# Editing a nanobody against a Bacteroidota NO VEIN domain protein

Target, Protein NO VEIN C-terminal domain-containing protein from Bacteroidota: MNANKLAIIVSYYLARFDKEAVSNLGYKSINEAFEETALKLGVNKIYIKLRRDEFDPAFPWRIGWQRPMAKRIIKTIEAFQELNESDVREIVLNILNNKDYRDSEEINNIITLTQETQNKGKLSPGKFILRGPTGKQAEEYFIEYYKTYQKPEQGILRDTRDLGCGYDFEIQNGSQRFFVEIKGLSEISGGVLFTNKEWSVALTSGNSYYLVIVKNLKNKPKIVFIQNPTFKLKAKKIIYTSVQIQWAISDNLINSIQ

Starting nanobody and initial reference, numbered sequentially: QVKLEESGGGLVQAGRSLRLSCAASEHLSSLYAMGWFRQAPGKERESVAVILIKGGDTSYADSVKGRFTISRDNAKKTLYLQMNSLKPEDTAVYYCAAQSLKTRGLVSWGQGTQVTVSS

In silico complex, binder last:
């Protein structure tokens, strides 16, 4: 059903990673990559090439600047630009080699994130937050840490990640409530981002709100606790003038994998 | 549009080094890509080095690989080109370029800075 939309994702990978992508998919040339990926997707190889060429303005250093990109192309770049080659390759290999994946809830959510905005009324992608591998690892690390050390505050830990409330966990200590937002970093250093909702809740909650950063996740994790982060830290507000792409997975989709 | 201002060009002997700077009018995190292009007399403008800001991907022209290094300082809103082991063939006007997805990929260009490599 979505063969043409899947072809755009494959074409993005070929455009962004060029010779590395061709080699890592196991092909000898870009033309072979067009032919074989088109065959696996059931589309014309010309379609793959044309979609790949639509990304040319995003790599202007090779050919020069030609034209504004269509919104669909922009949305695809925005969705994938922070993923490294191996992350994008894993998605592409599943698209190409796993027929069940092509109808999966994961790929449908990815396709939705890359589409132009078609407002049909009832969909709200912002209700569902896709947690990348680093974010999920950080949350799991914190849960185990809390079981052992009862930090940042003693009490009963409640999982609020699915409530869209601006924090990941709540700690109940008698009549006191504390809110915990987890941010993960794969490296030992790096900045963190808050959504506007998270920042607003942190601001109004004051000393009851903790930012917890789990760093160095690809090695030996290190955990940092920051109480009342909006008071102690300065953050730059970033305002986008167009629709932002987020990776969202619905509660219904998560629950349906049983 | 972002405004770009190059500096650091000049006359230099072959085998020596120069460092070009490009100051941007906005934070680099708001940009998709930045890069250096050059145009020698009688030739078309060509790509020298490119960095994709969020992904970190870099690309270099074959003629400069191993000699030139693109880098950035986000705090200073500045893109750099370190040019080592300069050759007379590197003589050109060097342009800084930046691309934003907000403009659907349209490119902003600096005014250019002259680099002249004497033998």

All structures and binding effects here are computed predictions; none come from measurements.

## Trial 1

For the His27→Ile + Asp57→Tyr + Arg104→Met variant, predicted affinity falls relative to the reference. The pose shifts, and binder position 57, in CDR2, trades a salt bridge with target Arg16 for contact with Trp61, plausibly the costly exchange. In CDR3, Met104 keeps arginine's contact with target Pro68 and its backbone hydrogen bond to Met69. Position 27, in CDR1, makes no lasting contact either way.

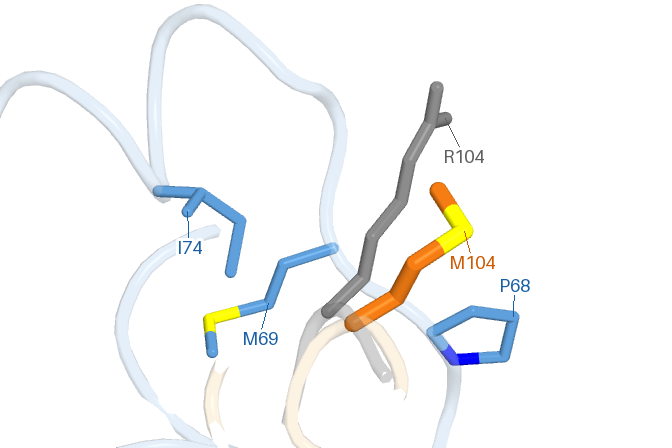
Arg104→Met near target Pro68, Met69 and Ile74, with the old binder overlaid on the new pose (old side chain gray, new orange, target blue). Throughout, dashed lines are the polar contacts of just the one model drawn; the discussion ignores those that don't recur across predictions.

## Trial 2

For binding to the target, Ala33→Thr + Leu101→Ile + Arg104→Tyr is predicted to be very harmful. No reliable pose emerges, so the new contacts are unknown. In the reference, Ala33 (CDR1) has no steady partner, while Leu101 (CDR3) rests against target Ile74, Ile77 and Glu78. Isoleucine branches closer to the backbone and may fit there less well.

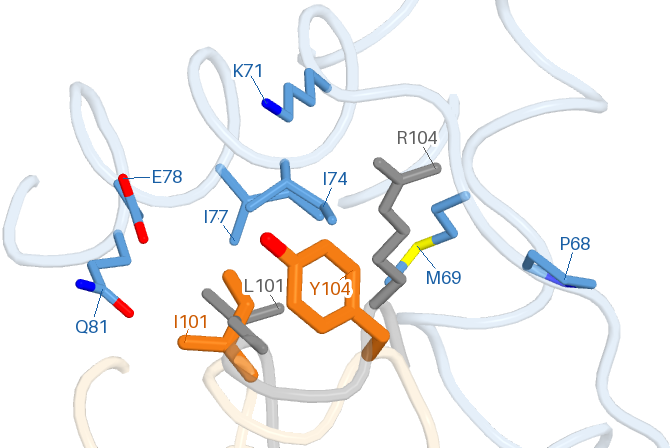
Arg104→Tyr and Leu101→Ile near target Pro68, Met69, Ile74, Ile77 and Glu78.

## Trial 3

Against the reference, Leu101→Met + Arg104→Tyr + Val107→Gly is predicted to leave a much poorer binder. The model cannot place it with confidence. Glycine removes the CDR3 side chain that meets target Trp65, though Tyr104, shared with trial 2, is also a suspect.

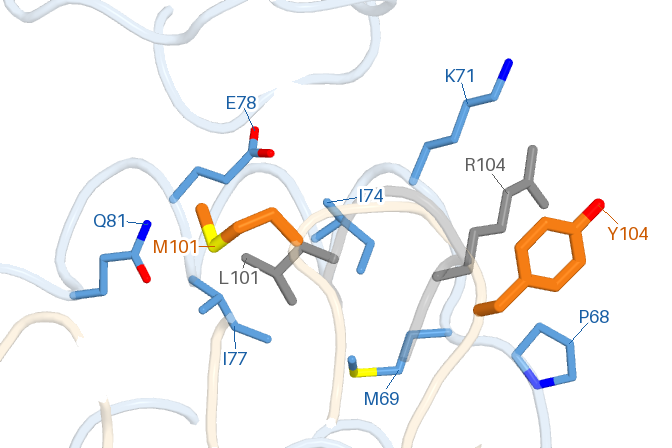
Arg104→Tyr and Leu101→Met, overlaid on the reference pose, near target Pro68, Met69, Ile74 and Ile77.

## Trial 4

If His27→Gln + Leu101→Ile + Gly105→Arg is introduced, binding is expected to weaken sharply. The pose is uncertain. Binder Gly105 only grazes target Met69 in the reference, and arginine could crowd the spot or restrict CDR3's backbone. Ile101 recurs, but its own effect remains unresolved.

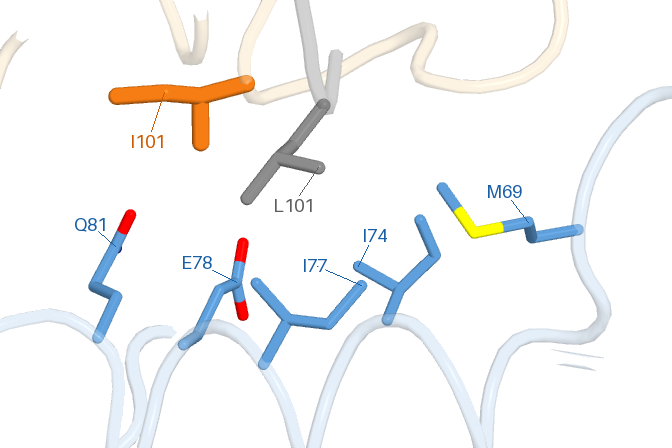
Leu101→Ile, overlaid on the reference pose, near target Ile74, Ile77 and Glu78.

## Trial 5

For the Lys54→Leu + Asp57→Arg + Gly105→Gln variant, predicted affinity falls far below the reference. No dependable complex is found. Leucine removes a positive charge from CDR2 beside target Gln81 and Glu82, while Arg57 replaces the acidic partner of target Arg16 with a like charge. Both could be costly, as could giving up the flexible Gly105.

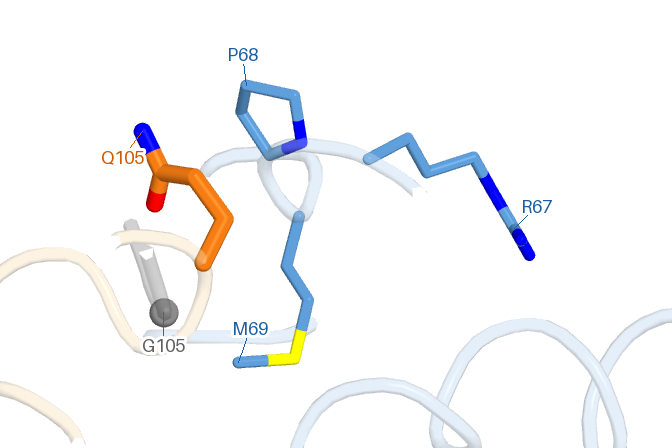
Gly105→Gln, overlaid on the reference pose, near target Arg67, Pro68 and Met69.

## Trial 6

Tyr32→Trp + Ala33→Arg + Leu106→Asp is computed to be severely harmful to binding. The variant has no trustworthy pose. In the reference, CDR1's Tyr32 hydrogen-bonds to the backbone of target Ala58 and lies against Ala58 and Ile77, while CDR3's Leu106 touches Pro68. A larger ring and new charges may suit these nonpolar surroundings poorly.

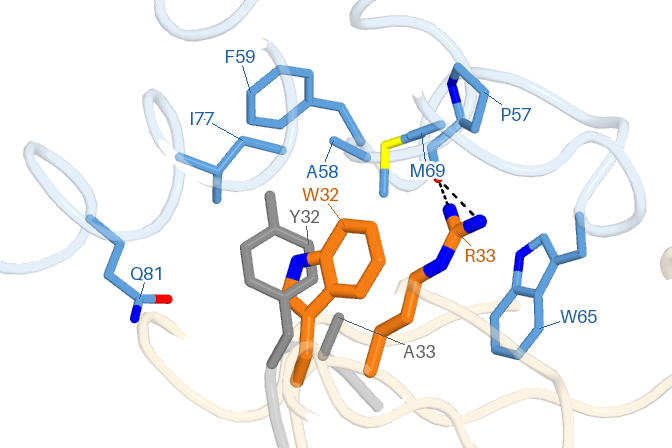
Tyr32→Trp and Ala33→Arg near target Pro57, Ala58, Phe59 and Ile77.

## Trial 7

Against the reference, Asp57→Tyr + Gln99→Ile + Leu106→Trp is predicted to give a far poorer binder. Its placement is unresolved. Isoleucine cannot reproduce the side-chain hydrogen bonding of CDR3's Gln99, which bonds to the backbone of target Pro57 and touches Trp65. The partner for target Arg16 also goes, and tryptophan adds bulk where leucine meets target Pro68.

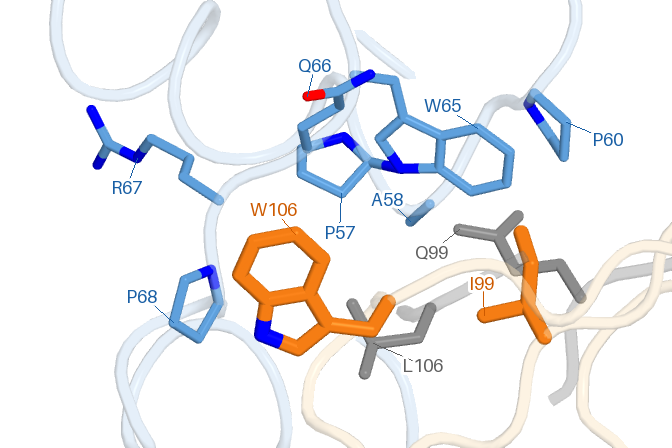
Gln99→Ile and Leu106→Trp near target Pro57, Trp65 and Pro68.

## Trial 8

If Asp57→His + Gln99→Phe + Leu101→His is introduced, modelled binding weakens greatly. No convincing pose results. Rings replace the side chains that pair with target Arg16, bond to Pro57 and cover Ile74 and Ile77. Lost charge, added bulk and a polar group on a hydrophobic patch could each contribute.

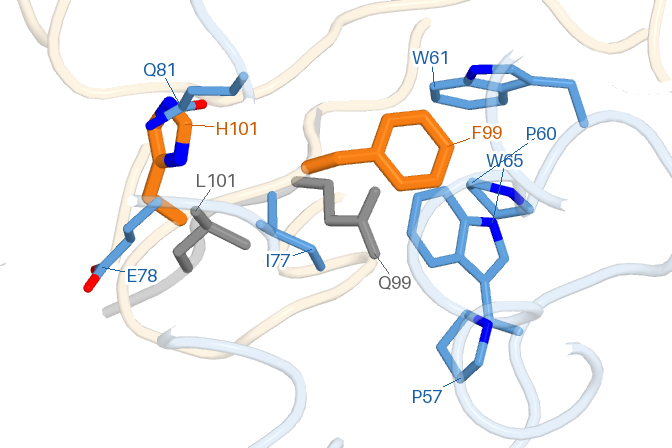
Gln99→Phe and Leu101→His, overlaid on the reference pose, near target Pro57, Trp65, Ile77 and Glu78.

## Trial 9

For the Tyr32→Phe + Leu106→Val + Val107→Leu variant, predicted affinity drops steeply. The edits are conservative, yet the pose becomes unreliable. Phenylalanine lacks the hydroxyl that can bond to target Ala58, and the other edits resize the side chains meeting target Pro68 and Trp65. The contacts cannot say which matters.

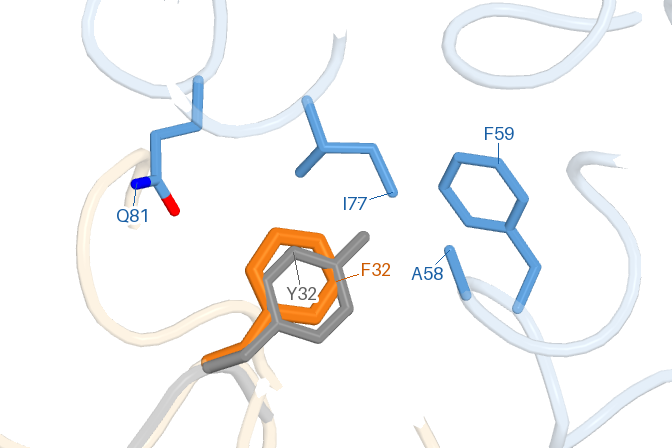
Tyr32→Phe, overlaid on the reference pose, near target Ala58, Phe59, Ile77 and Gln81.

## Trial 10

For binding to the target, Ala33→Tyr + Ser59→Arg + Arg104→Gly is predicted to be beneficial. The pose shifts and previously idle binder positions engage: Tyr33 meets target Pro60, and CDR2's Arg59 lies against Trp61. Gly104 keeps the hydrogen bond to target Met69, which needs only backbone, though positions 104 and 106 both lose Pro68. Aromatic rings sit well against proline, and arginine against tryptophan, so the gains plausibly outweigh that loss. This variant becomes the reference.

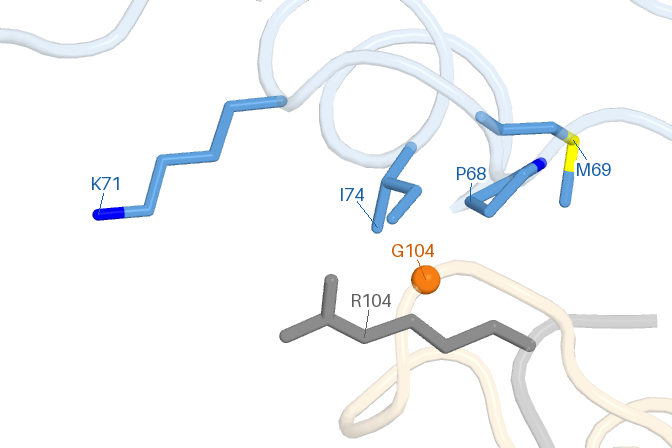
Arg104→Gly near target Pro68, Met69, Lys71 and Ile74.

## Trial 11

Against the new reference, Tyr33→Ile + Gly55→Ser + Asp57→Lys is predicted to leave a much poorer binder. The model settles on no clear pose. The ring against target Pro60 is gone, and lysine may repel target Arg16. Serine also adds a side chain where CDR2's Gly55 skims target Arg16 and Gln81.

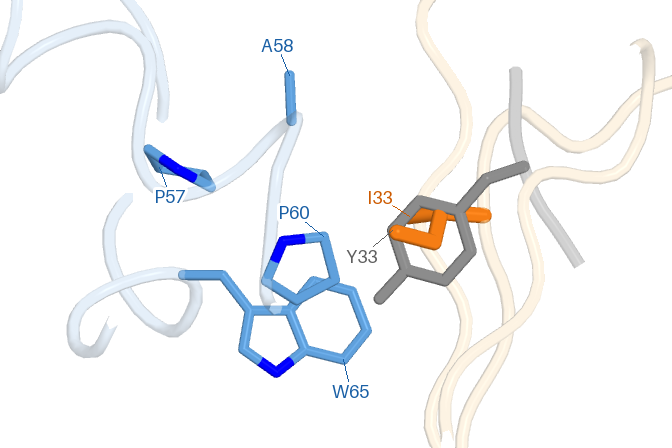
Tyr33→Ile near target Pro57, Ala58, Pro60 and Trp65.

## Trial 12

If Tyr32→Phe + Tyr33→Lys + Gly104→Arg is introduced, binding is expected to weaken markedly. The new contacts cannot be read with confidence. The edits remove the hydroxyl near target Ala58, swap the ring on Pro60 for a flexible, charged chain, and restore a long side chain near Met69, possibly undoing part of trial 10's gain.

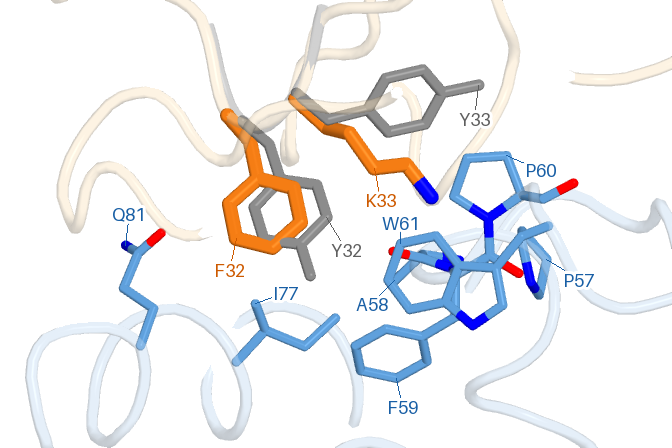
Tyr32→Phe and Tyr33→Lys, overlaid on the reference pose, near target Ala58, Phe59, Pro60 and Ile77.

## Trial 13

For the Tyr32→Ile + Leu52→Thr + Leu101→Val variant, predicted affinity falls far below the reference. No credible pose is obtained. Every edit shrinks a contacting side chain: position 32 at target Ala58 and Ile77, position 52 (CDR2) at Trp61, and position 101 at Ile74, Ile77 and Glu78. Together they may leave too little hydrophobic contact.

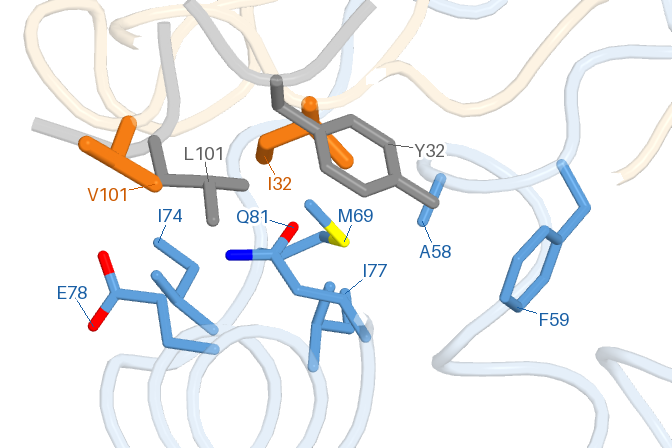
Leu101→Val and Tyr32→Ile near target Ala58, Ile74, Ile77 and Glu78.

## Trial 14

Leu31→Phe + Tyr32→Phe + Leu101→Val is computed to be beneficial for binding. Binder Phe32 gives up the hydrogen bond to target Ala58 and takes over Ile74, Ile77 and Glu78, while Val101 just brushes Glu78. The smaller valine may make room for the ring, which could explain why each appears in losing variants without the other.

Position 31, in CDR1, still has no steady contact. Binder Tyr33 gains target Ala58 and Leu52 gains Arg16, while Gly104 loses its bond to Met69. All three edits pass into the reference.

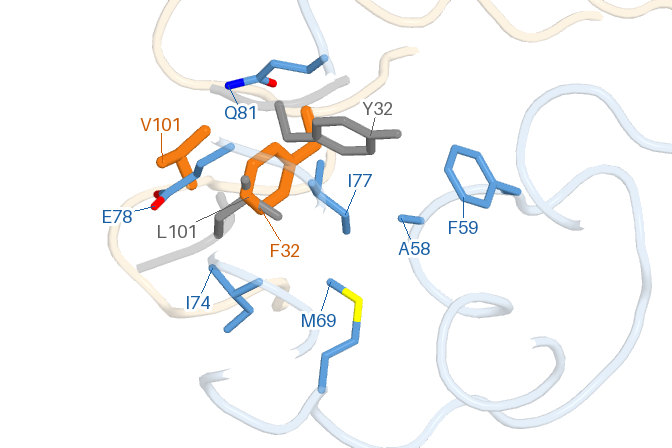
Tyr32→Phe and Leu101→Val near target Ala58, Ile74, Ile77 and Glu78.

## Trial 15

Against the reference, Ser29→Lys + Tyr33→Leu + Gly55→Asp is predicted to give a far poorer binder. Its pose is undetermined. Ser29, in CDR1, has no steady contact to lose, but leucine replaces the ring on target Ala58 and Pro60. Gly55 by now forms a backbone hydrogen bond with target Gln81, possibly in a conformation that aspartate adopts less easily.

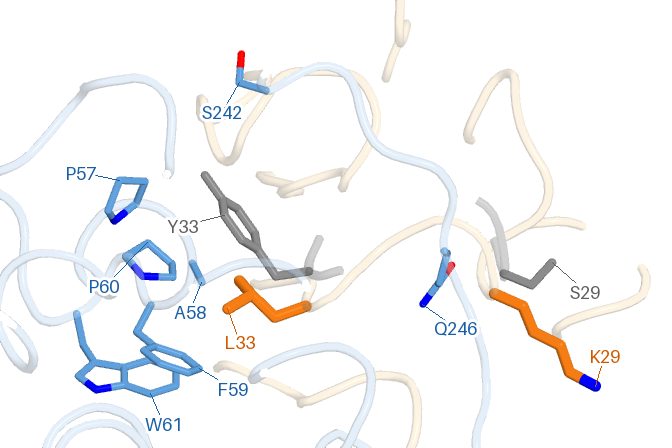
Tyr33→Leu and Ser29→Lys, with target Ala58, Pro60, Trp61, Ser242 and Gln246.

## Trial 16

If Gln99→Met + Ser100→Asp + Leu106→Lys is introduced, binding is predicted to improve. Binder Met99 exchanges the hydrogen bond to target Pro57 for nonpolar contact with Ala58. Phe32 moves from target Ile74 and Glu78 to Ala58 and Phe59, and Val101 picks up Ile74. Flexible methionine may fit where isoleucine and phenylalanine do not, although those are tried in a different background. CDR3 positions 100 and 106 have no steady contact before or after, so their role is unexplained. These edits are kept.

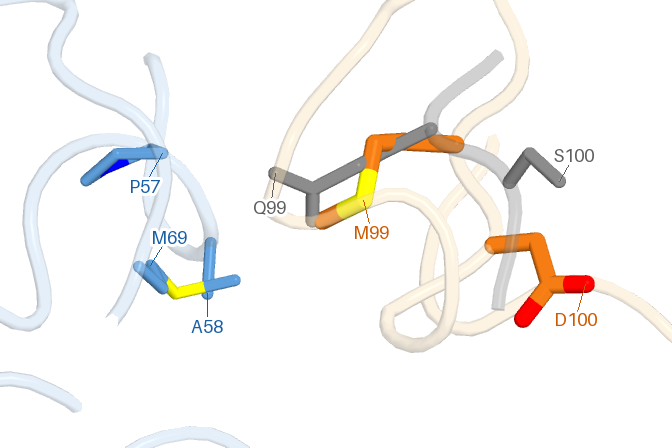
Gln99→Met and Ser100→Asp near target Pro57, Ala58 and Met69.

## What the predictions favor

The best design combines the edits of trials 10, 14 and 16. It has a confidently modelled interface and is predicted to bind far better than the start.

Final nanobody: QVKLEESGGGLVQAGRSLRLSCAASEHLSSFFYMGWFRQAPGKERESVAVILIKGGDTRYADSVKGRFTISRDNAKKTLYLQMNSLKPEDTAVYYCAAMDVKTGGKVSWGQGTQVTVSS

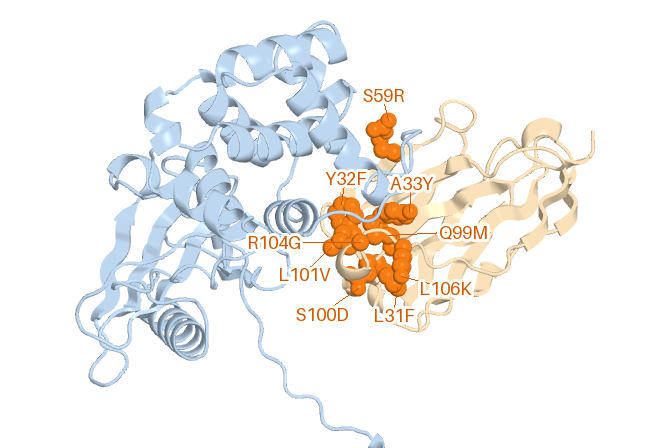
The final complex, with the target pale blue, the binder pale orange and side chains that differ from the start as orange spheres.

No edit is tested alone, so these preferences are inferred from combinations.

The predictions favor hydrophobic cover for target Ala58, Phe59, Pro60 and Trp61. Aromatic rings at binder 32 and 33 supply it, with Met99, Val50, Leu52 and framework Phe37. Target Ile74 and Ile77 suit a compact Val101 partnered with Phe32, which also reaches Ile77.

Around this core, the final model favors complementary charges: binder Asp57 with target Arg16, Arg59 with Asp18, and Lys102 with Glu78. Arg59 also lies against target Trp61, and Lys54 against Gln81 and Glu82. Glycine suits binder 55 and 104, whose backbones bond to target Gln81 and Met69, the latter bond being present again in the final model.

The predictions argue against replacing Asp57, putting a nonaromatic residue in place of Tyr33, adding a side chain at 55 or 105, or shrinking several core side chains together. The starting side-chain hydrogen bonds to target Pro57 and Ala58 appear dispensable when well-fitted nonpolar contacts take their place.